# Substitutions in a minibinder against a sponge GST N-terminal domain-containing protein

The starting design is an 89-residue minibinder that lays its second and third helices against a GST N-terminal domain-containing protein from Demospongiae, possibly one domain of a larger protein. Everything said here about structures and binding comes from computed predictions, not measurements.

Target sequence: MALKREYKFYVKASPDGRGLGDCPFTHRANIGLKAKGVTDVSLVLIDLSNKPEWYKKLNPAGSVPALQYDDEIITDSYKILEYLDETYPEPPLNPPNNKEAEEATGQIFGAFSAWIKNTDDSKDSELKEAFEAELEKINNYMGRHSWSMLCSDSWSFADCVLAPRLYHIQTVAEDFKGYTRLNEYYNLKQYMDTVFLSEEFVSTCYPREYILKGWAKYRK

Starting design: MTEEEFIKKIKELEEALKEVEEALKRGDIEALKEILKALQRVHIDAIRAERIMYRENGSISEEGQKLIEELFEKIKELVLEAREARKKS

Computed backbone of the complex, before any changes:
């Protein structure tokens, strides 16, 4: 019988204030909540452009996501995942091979961001190649195993981290750069089809247009 | 896994999808959550079979490839239909 707690989950509000915004860190923790089957969760939407004074008193950093229960608040998305896995052991999110999966996949978002944010045309090709090297690394990691996800056929911490990042990468690369070559990385494509269609991802997701709006200042 | 075993597995998954599709067409709102779980299971099983074939044999026959690609497209179609039906209920 699982420990029952009532949670408040403070998350980035969408641009219209009515739903989930495009925060990959919020999405990561939210997937964790869903994967653990935690149901007594009240979403509290925080307008990051106009943070309520009561929220700044509760969480002086004003950051999202934050998970609150009883007199405790956790303000780091990865620590939220660790808390969930320690508190609700089944299903486990941190199998022994999770570290290997994180090492194989952990550099993709930084490489992508560097390419997209770059304003020096002479560096574009080099940064794109670095991003593509990380895509190949992930694709090869996935091809070495017969699992549908990074560590098994079930969610792991590595999946919670990677899936929202890939959703942003796919959305932004296609729109900003016309880059559709993610589909040429066959194992990665199958992975995205698996996770983007899953209940854990879809029920915690937000429209691609919010992602585009959030990245818009880097469009060139 | 042999090519024959792979094709047999994909056809079994196709039959499982027909049962799910029939349940979805009946409009059984109470079953939508279980329908989505079944679709996810079929998808996972298909991916696993495909990766085993590539890892052990280096390729899949043209027939096997067509069958599994059709299966993947059908799964996506049914997931989207089930999610749409769930939103309207």
């Amino acid at each position: 019988m699982a420990l029952k707690r009532e949670y408040k989950f403070y998350v980035k509000a969408s641009p219209d204030g009515r739903g989930l915004g495009d925060c990959p860190f919020t999405h990561r923790a939210n997937i964790g909540l869903k994967a653990k089957g935690v149901t007594d969760v009240s979403l509290v939407l925080i307008d990051l452009s106009n943070k309520p004074e009561w929220y700044k008193k509760l969480n002086p950093a004003g950051s999202v996501p934050a998970l609150q229960y009883d007199d405790e608040i956790i303000t780091d998305s990865y620590k939220i995942l660790e808390y969930l896995d320690e508190t609700y052991p089944e299903p486990p999110l941190n199998p022994p091979n999770n570290k290997e999966a994180e090492e194989a996949t952990g550099q993709i978002f930084g490489a992508f961001s560097a390419w997209i944010k770059n304003t020096d045309d002479s560096k574009d090709s080099e940064l794109k190649e670095a991003f593509e090297a990380e895509l190949e690394k992930i694709n090869n990691y996935m091809g070495r195993h017969s699992w549908s996800m990074l560590c098994s056929d079930s969610w792991s911490f590595a999946d919670c981290v990677l899936a929202p990042r890939l959703y942003h990468i796919q959305t932004v690369a296609e729109d900003f750069k016309g880059y559709t070559r993610l589909n040429e990385y066959y194992n990665l494509k199958q992975y995205m089809d698996t996770v983007f269609l899953s209940e854990e991802f879809v029920s915690t997701c937000y429209p691609r247009e919010y992602i585009l709006k959030g990245w818009a200042k880097y469009r060139k | 896994m042999t090519e024959e075993e792979f094709i047999k597995k994909i056809k079994e998954l196709e039959e499982a999808l027909k049962e799910v599709e029939e349940a979805l067409k009946r409009g059984d709102i109470e079953a939508l959550k279980e329908i989505l779980k079944a679709l996810q299971r079929v998808h996972i099983d298909a991916i696993r079979a495909e990766r085993i074939m590539y890892r052990e044999n280096g390729s899949i026959s043209e027939e096997g490839q067509k069958l599994i690609e059709e299966l993947f497209e059908k799964i996506k179609e049914l997931v989207l239909e089930a999610r749409e039906a769930r939103k309207k209920s």

The binder's second helix faces a target loop running through S146 and S148, along with D153 and Y186. Its third helix lies along the target's Q190, D193, L197, E199 and V202. Throughout, residues numbered below 90 are the binder's and higher numbers are the target's. Each candidate is made from, and compared with, the best design so far, called the parent sequence.

## R48T

R48, on the second helix, forms a salt bridge with the target's D153. Is R48T likely to harm binding?

Yes, it is predicted to be harmful, and the parent sequence stays. The candidate finds no reliable placement on the target. Threonine is probably too short to reach the aspartate.

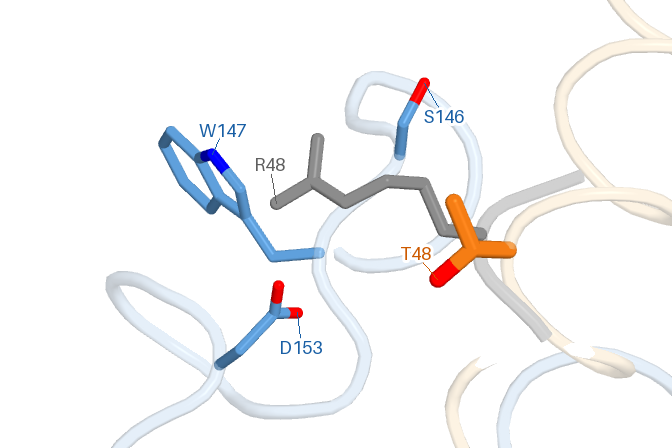
R48T beside target residues S146, W147 and D153, with the old side chain gray, the new one orange and the target blue. Each close-up shows one of several predicted models, with close polar atoms joined by dashes; a bond that most other predictions lack is treated as absent in the text.

## R48K and R51K

R48 pairs with D153, while R51, a turn further along, hydrogen-bonds to the backbone of M142, W147 and N187 and rests against S146. Does changing both to lysine cost anything?

No, predicted binding holds about level, and the parent sequence is retained. K48 keeps the salt bridge, and K51 keeps the same partners except N187. Long, positive side chains seem able to cover much of the arginines' work here.

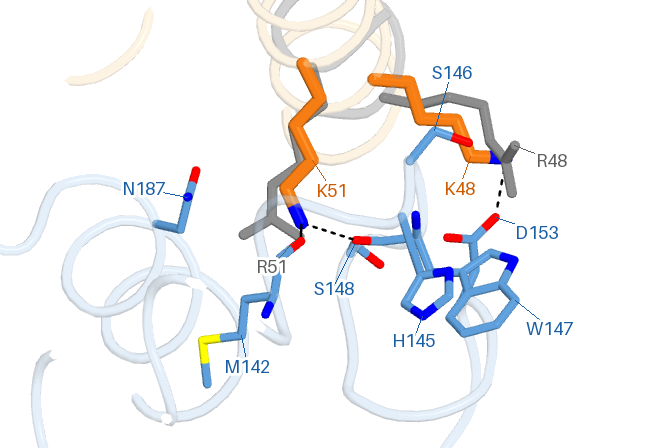
R48K and R51K with target residues including M142, W147, D153 and N187.

## R48M and R51S

The same arginines, one paired with D153 and the other bonded to the target's backbone, become methionine and serine. Would R48M with R51S leave binding unaffected?

No, predicted binding drops sharply, and the pair is discarded. No dependable pose emerges. Methionine cannot form a salt bridge and serine has little reach, but their separate effects are unknown.

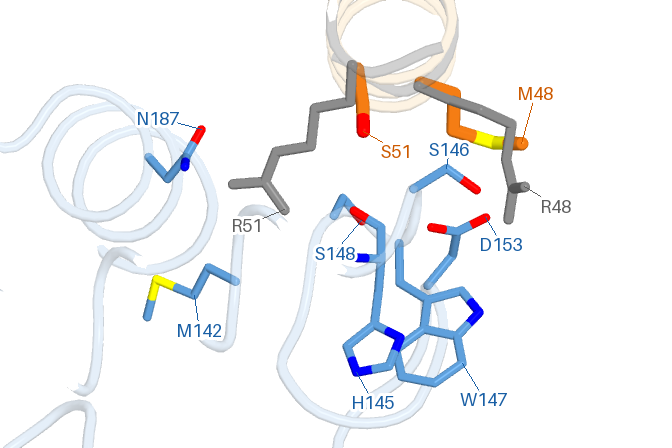
R48M and R51S laid onto the parent's pose, near target residues M142, W147, D153 and N187.

## Q40L

Q40, on the second helix, only grazes the target's S198 and E200. Is Q40L predicted to strengthen or weaken binding?

It is predicted to strengthen it greatly, and this candidate becomes the parent sequence. L40 settles against S198, H43 gains a hydrogen bond to T194, and E50 gains one to Q190. R51 loses its bond to the N187 backbone, and F72 eases off Q190. Replacing an underused polar group with a hydrophobic one may seat the helix better.

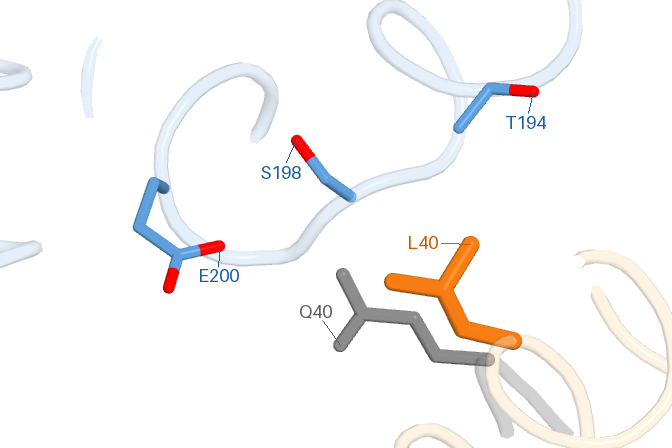
Q40L beside target residues T194, S198 and E200.

## R55I

R55, further along the second helix, brushes R144, H145 and S146. How does R55I rate as a change to binding?

It is most likely beneficial, with a large predicted gain, and joins Q40L in the parent sequence. I55 lies against H145, and R51 gains contact with N187. A compact hydrophobic group probably suits the histidine better than a flexible, charged chain does, and it also removes a positive charge near the target's R144.

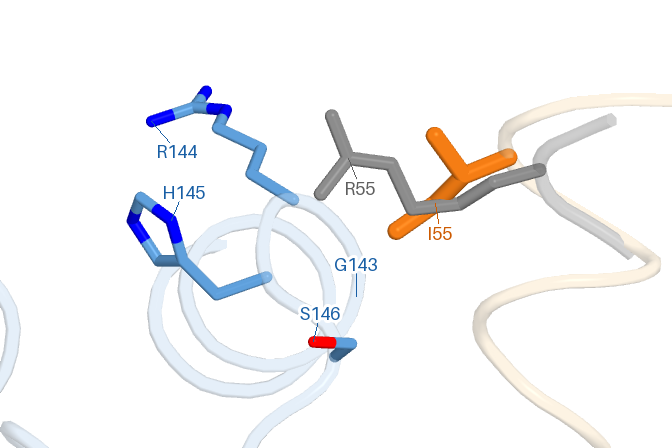
R55I beside target residues G143, R144, H145 and S146.

## R51L

R51 now hydrogen-bonds to the backbone of M142, H145 and W147, as well as to N187 and Q190. Is R51L positive, negative or null for affinity?

It is predicted to be strongly negative and is set aside. The binder has no trustworthy pose. Leucine's side chain donates no hydrogen bonds, so it presumably leaves the backbone carbonyls in this pocket without a partner.

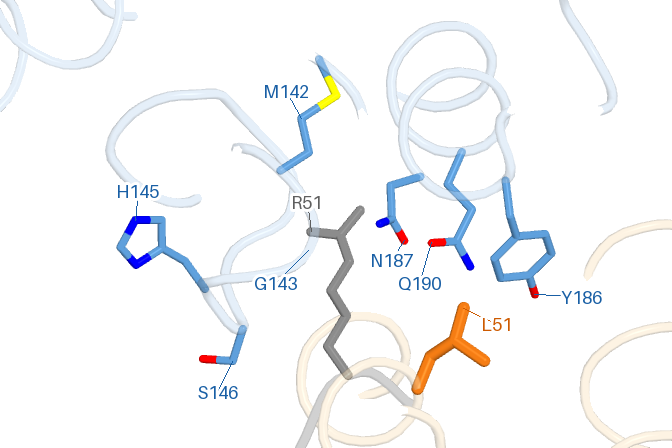
R51L laid onto the parent's pose, near target residues M142, H145, N187 and Q190.

## E69D and R83Y

On the third helix, E69 has no lasting target contact, and R83 hydrogen-bonds to the backbone of F196. Are E69D and R83Y together likely to harm binding?

No, they are predicted to help, and both enter the parent sequence. Y83 bonds to the backbone of L197 and E199 and nestles against L197 and V202, while D69 only skims Y186. L40 loses contact with L197 and S198, and I44 with S148. Tyrosine's ring and hydroxyl plausibly suit this partly hydrophobic patch, though neither substitution is tested alone.

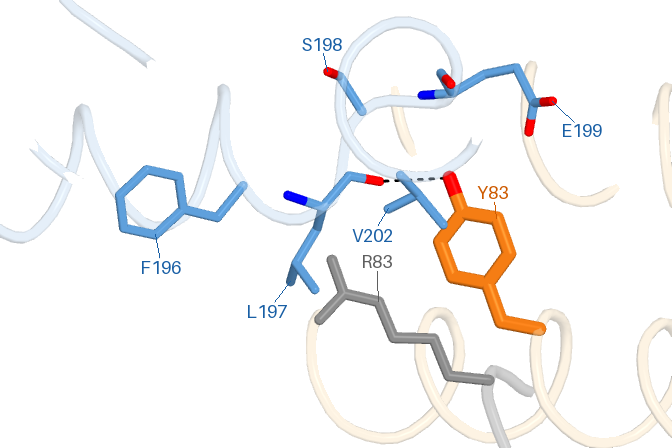
R83Y beside target residues F196, L197, E199 and V202.

## R51Y

R51 still bonds to Q190 and to the backbone of M142, H145 and W147. Does R51Y cost anything in binding?

Yes, the predicted loss is large, and arginine stays. The candidate cannot be placed with confidence. A rigid ring with one hydroxyl probably cannot reproduce the spread of hydrogen bonds that arginine offers.

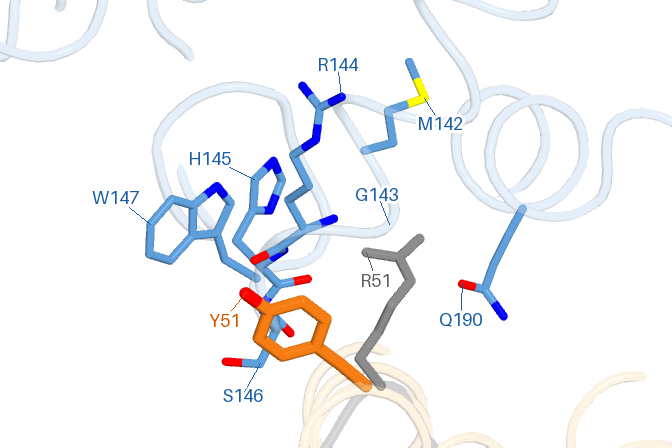
R51Y laid onto the parent's pose, near target residues M142, H145, W147 and Q190.

## F72K

F72, on the third helix, makes only glancing contact with Y186 and Q190. Would F72K leave binding unaffected?

Yes, predicted binding is essentially unchanged, so the parent sequence stands. K72 hydrogen-bonds to both residues and L40 regains L197 and S198, but R51 loses its bond to Q190. The gains and the loss may offset each other.

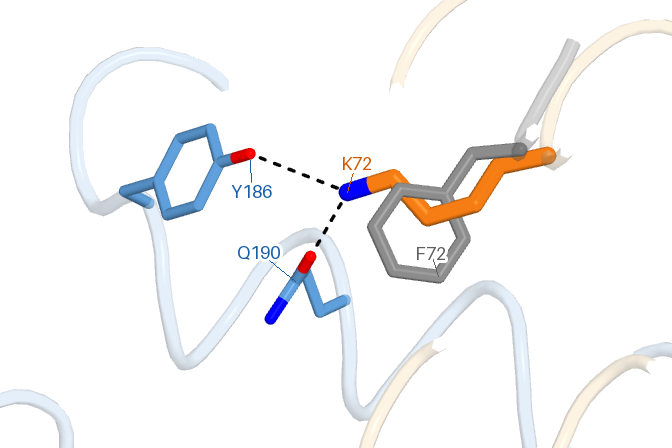
F72K beside target residues Y186 and Q190.

## I44L and Y83K

I44, on the second helix, rests against D153, while Y83 covers L197 and V202 and bonds to the nearby backbone. Are I44L and Y83K predicted to strengthen or weaken binding?

They are predicted to weaken it greatly, and neither is kept. L44 meets S148 and T194 instead, and K83 scarcely reaches L197. The H43 bond to T194 and the K76 salt bridge with D193 also vanish. Losing the tyrosine's contacts is a plausible cause, but I44L may contribute.

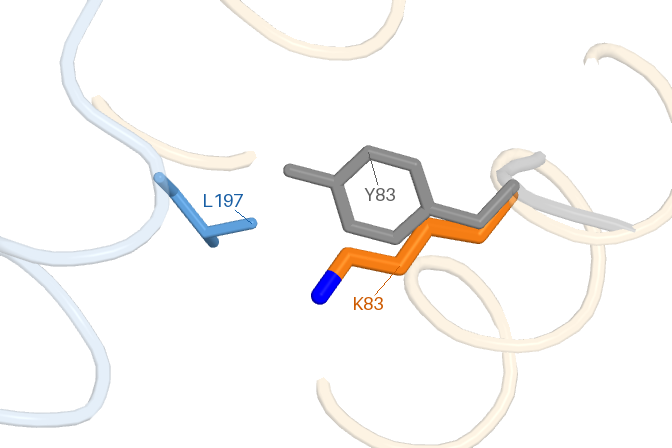
Y83K near target residue L197, with the old binder laid onto the new pose.

## R48K

R48 now hydrogen-bonds to S146 as well as pairing with D153. How does R48K alone rate as a change to binding?

It is most likely harmful in this parent sequence and is not adopted. K48 keeps the salt bridge but lacks the S146 bond. Positive charge alone appears not to settle the outcome, and the earlier neutral lysine pair came in a different background.

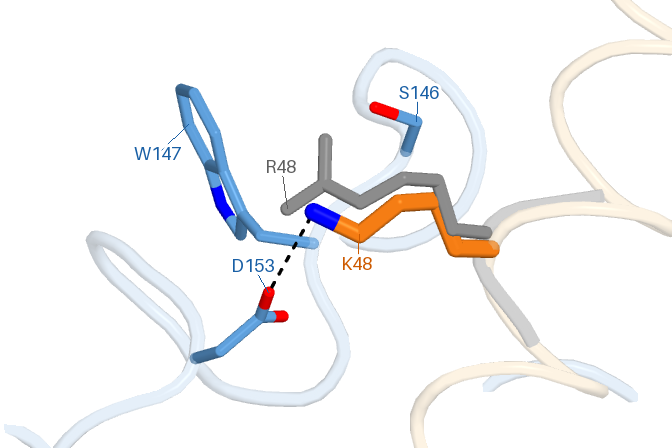
R48K beside target residues S146, W147 and D153.

## I55Y and F72W

I55 lies against H145, and F72 lightly touches Y186 and Q190. Are I55Y and F72W together positive, negative or null for affinity?

The prediction is strongly negative, and the parent sequence stays. The binder shifts position. W72 bonds to Y186 and leans on Q190, but Y55 holds no stable contact, I44 leaves D153, and R51 loses the H145 backbone. Either larger ring, or both, might be displacing the binder.

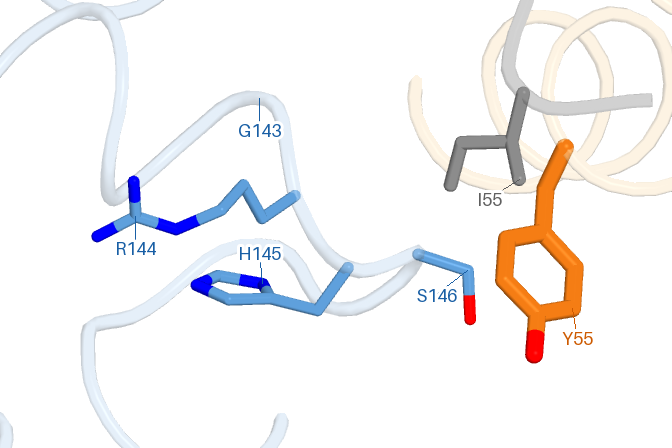
I55Y beside target residues G143, R144, H145 and S146.

## R48H

R48 links the target's S146 and D153. Is R48H likely to harm binding?

No, it is predicted to be about neutral, and R48 is retained. H48 hydrogen-bonds to D153, so a polar link without a salt bridge can apparently suffice. Histidine lacks the S146 bond just as lysine does, so these contacts do not explain why it fares better.

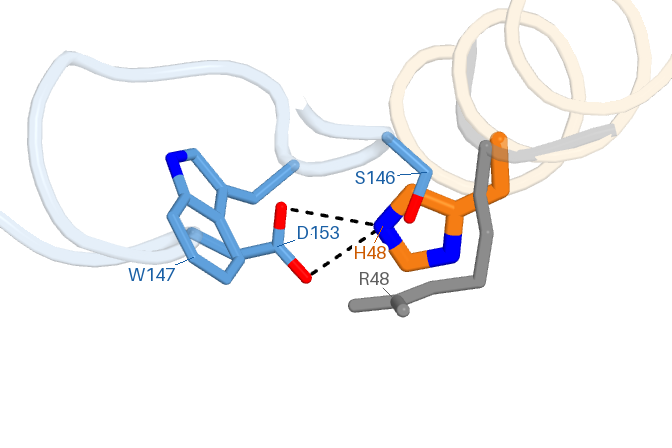
R48H beside target residues S146, W147 and D153.

## I29P and R51K

I29, on the second helix, makes no sustained target contact, while R51 bonds to Q190 and the backbone around the loop. Do I29P and R51K cost anything?

Yes, predicted binding falls, and both are dropped. K51 keeps the backbone bonds but loses Q190 and G143, and P29 also stays clear of the target. The lost contacts could matter, as could proline disturbing the helix, and this candidate cannot separate the two.

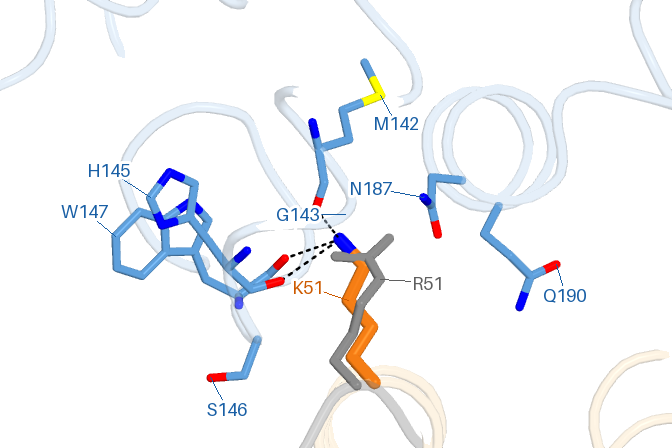
R51K with target residues including M142, G143, H145, W147 and Q190.

## E50L

E50, on the second helix, lies against Y186 and hydrogen-bonds to it and to Q190. Would E50L leave binding unaffected?

Yes, predicted binding stays about the same, and the parent sequence is unchanged. L50 keeps the contact with Y186 without either hydrogen bond, while R51 trades its Q190 bond for one to N187. Covering the tyrosine may be enough here.

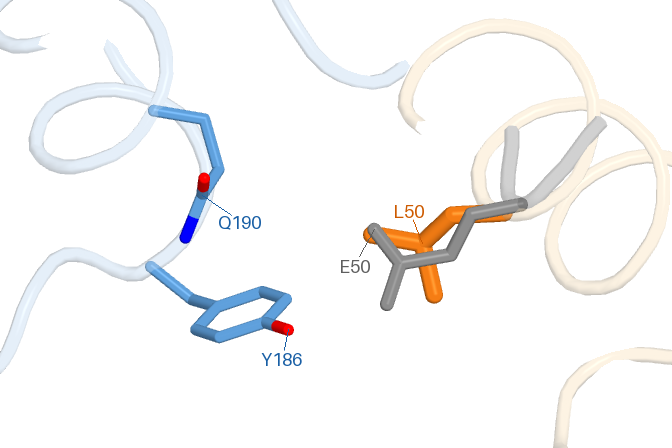
E50L beside target residues Y186 and Q190.

## What this target wants from a binder

The best design carries Q40L, R55I, E69D and R83Y. It has a confidently modelled interface and is predicted to bind far better than the starting design.

Final design: MTEEEFIKKIKELEEALKEVEEALKRGDIEALKEILKALLRVHIDAIRAERIMYIENGSISEEGQKLIDELFEKIKELVLEAYEARKKS

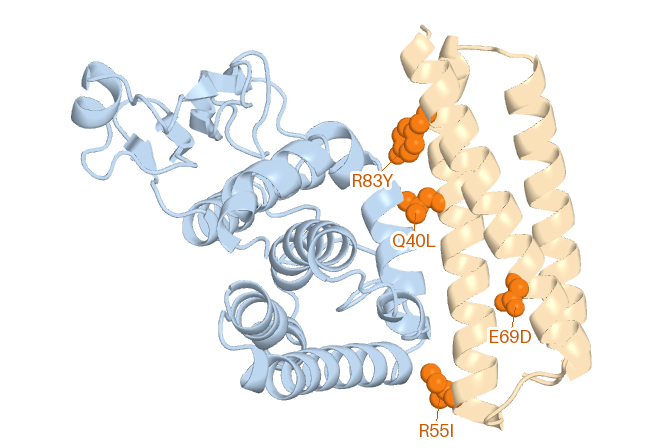
The final complex, with the target pale blue, the binder pale orange and the side chains that differ from the start as orange spheres.

The predictions favor arginine at binder position 51, donating hydrogen bonds to the target's M142, H145 and W147 backbone. At 48 they favor arginine or histidine reaching D153. Leucine at 40 and isoleucine at 55 each bring large predicted gains, although L40's direct contacts do not persist in the final model. Tyrosine at 83, introduced alongside D69, appears to suit L197 and V202.

Around these, H43 bonds to T194, I44 meets D153, I47 meets S148 and Q190, and V79 meets L197, while K76 and R86 form salt bridges with D193 and E199. Positions 50 and 72 tolerate leucine and lysine respectively, without predicted gain.

The predictions argue against leucine or tyrosine at 51, against threonine at 48, and against lysine at 48 in the improved design. They also disfavor R48M with R51S, I44L with Y83K, I55Y with F72W, and I29P with R51K, each judged only as a pair.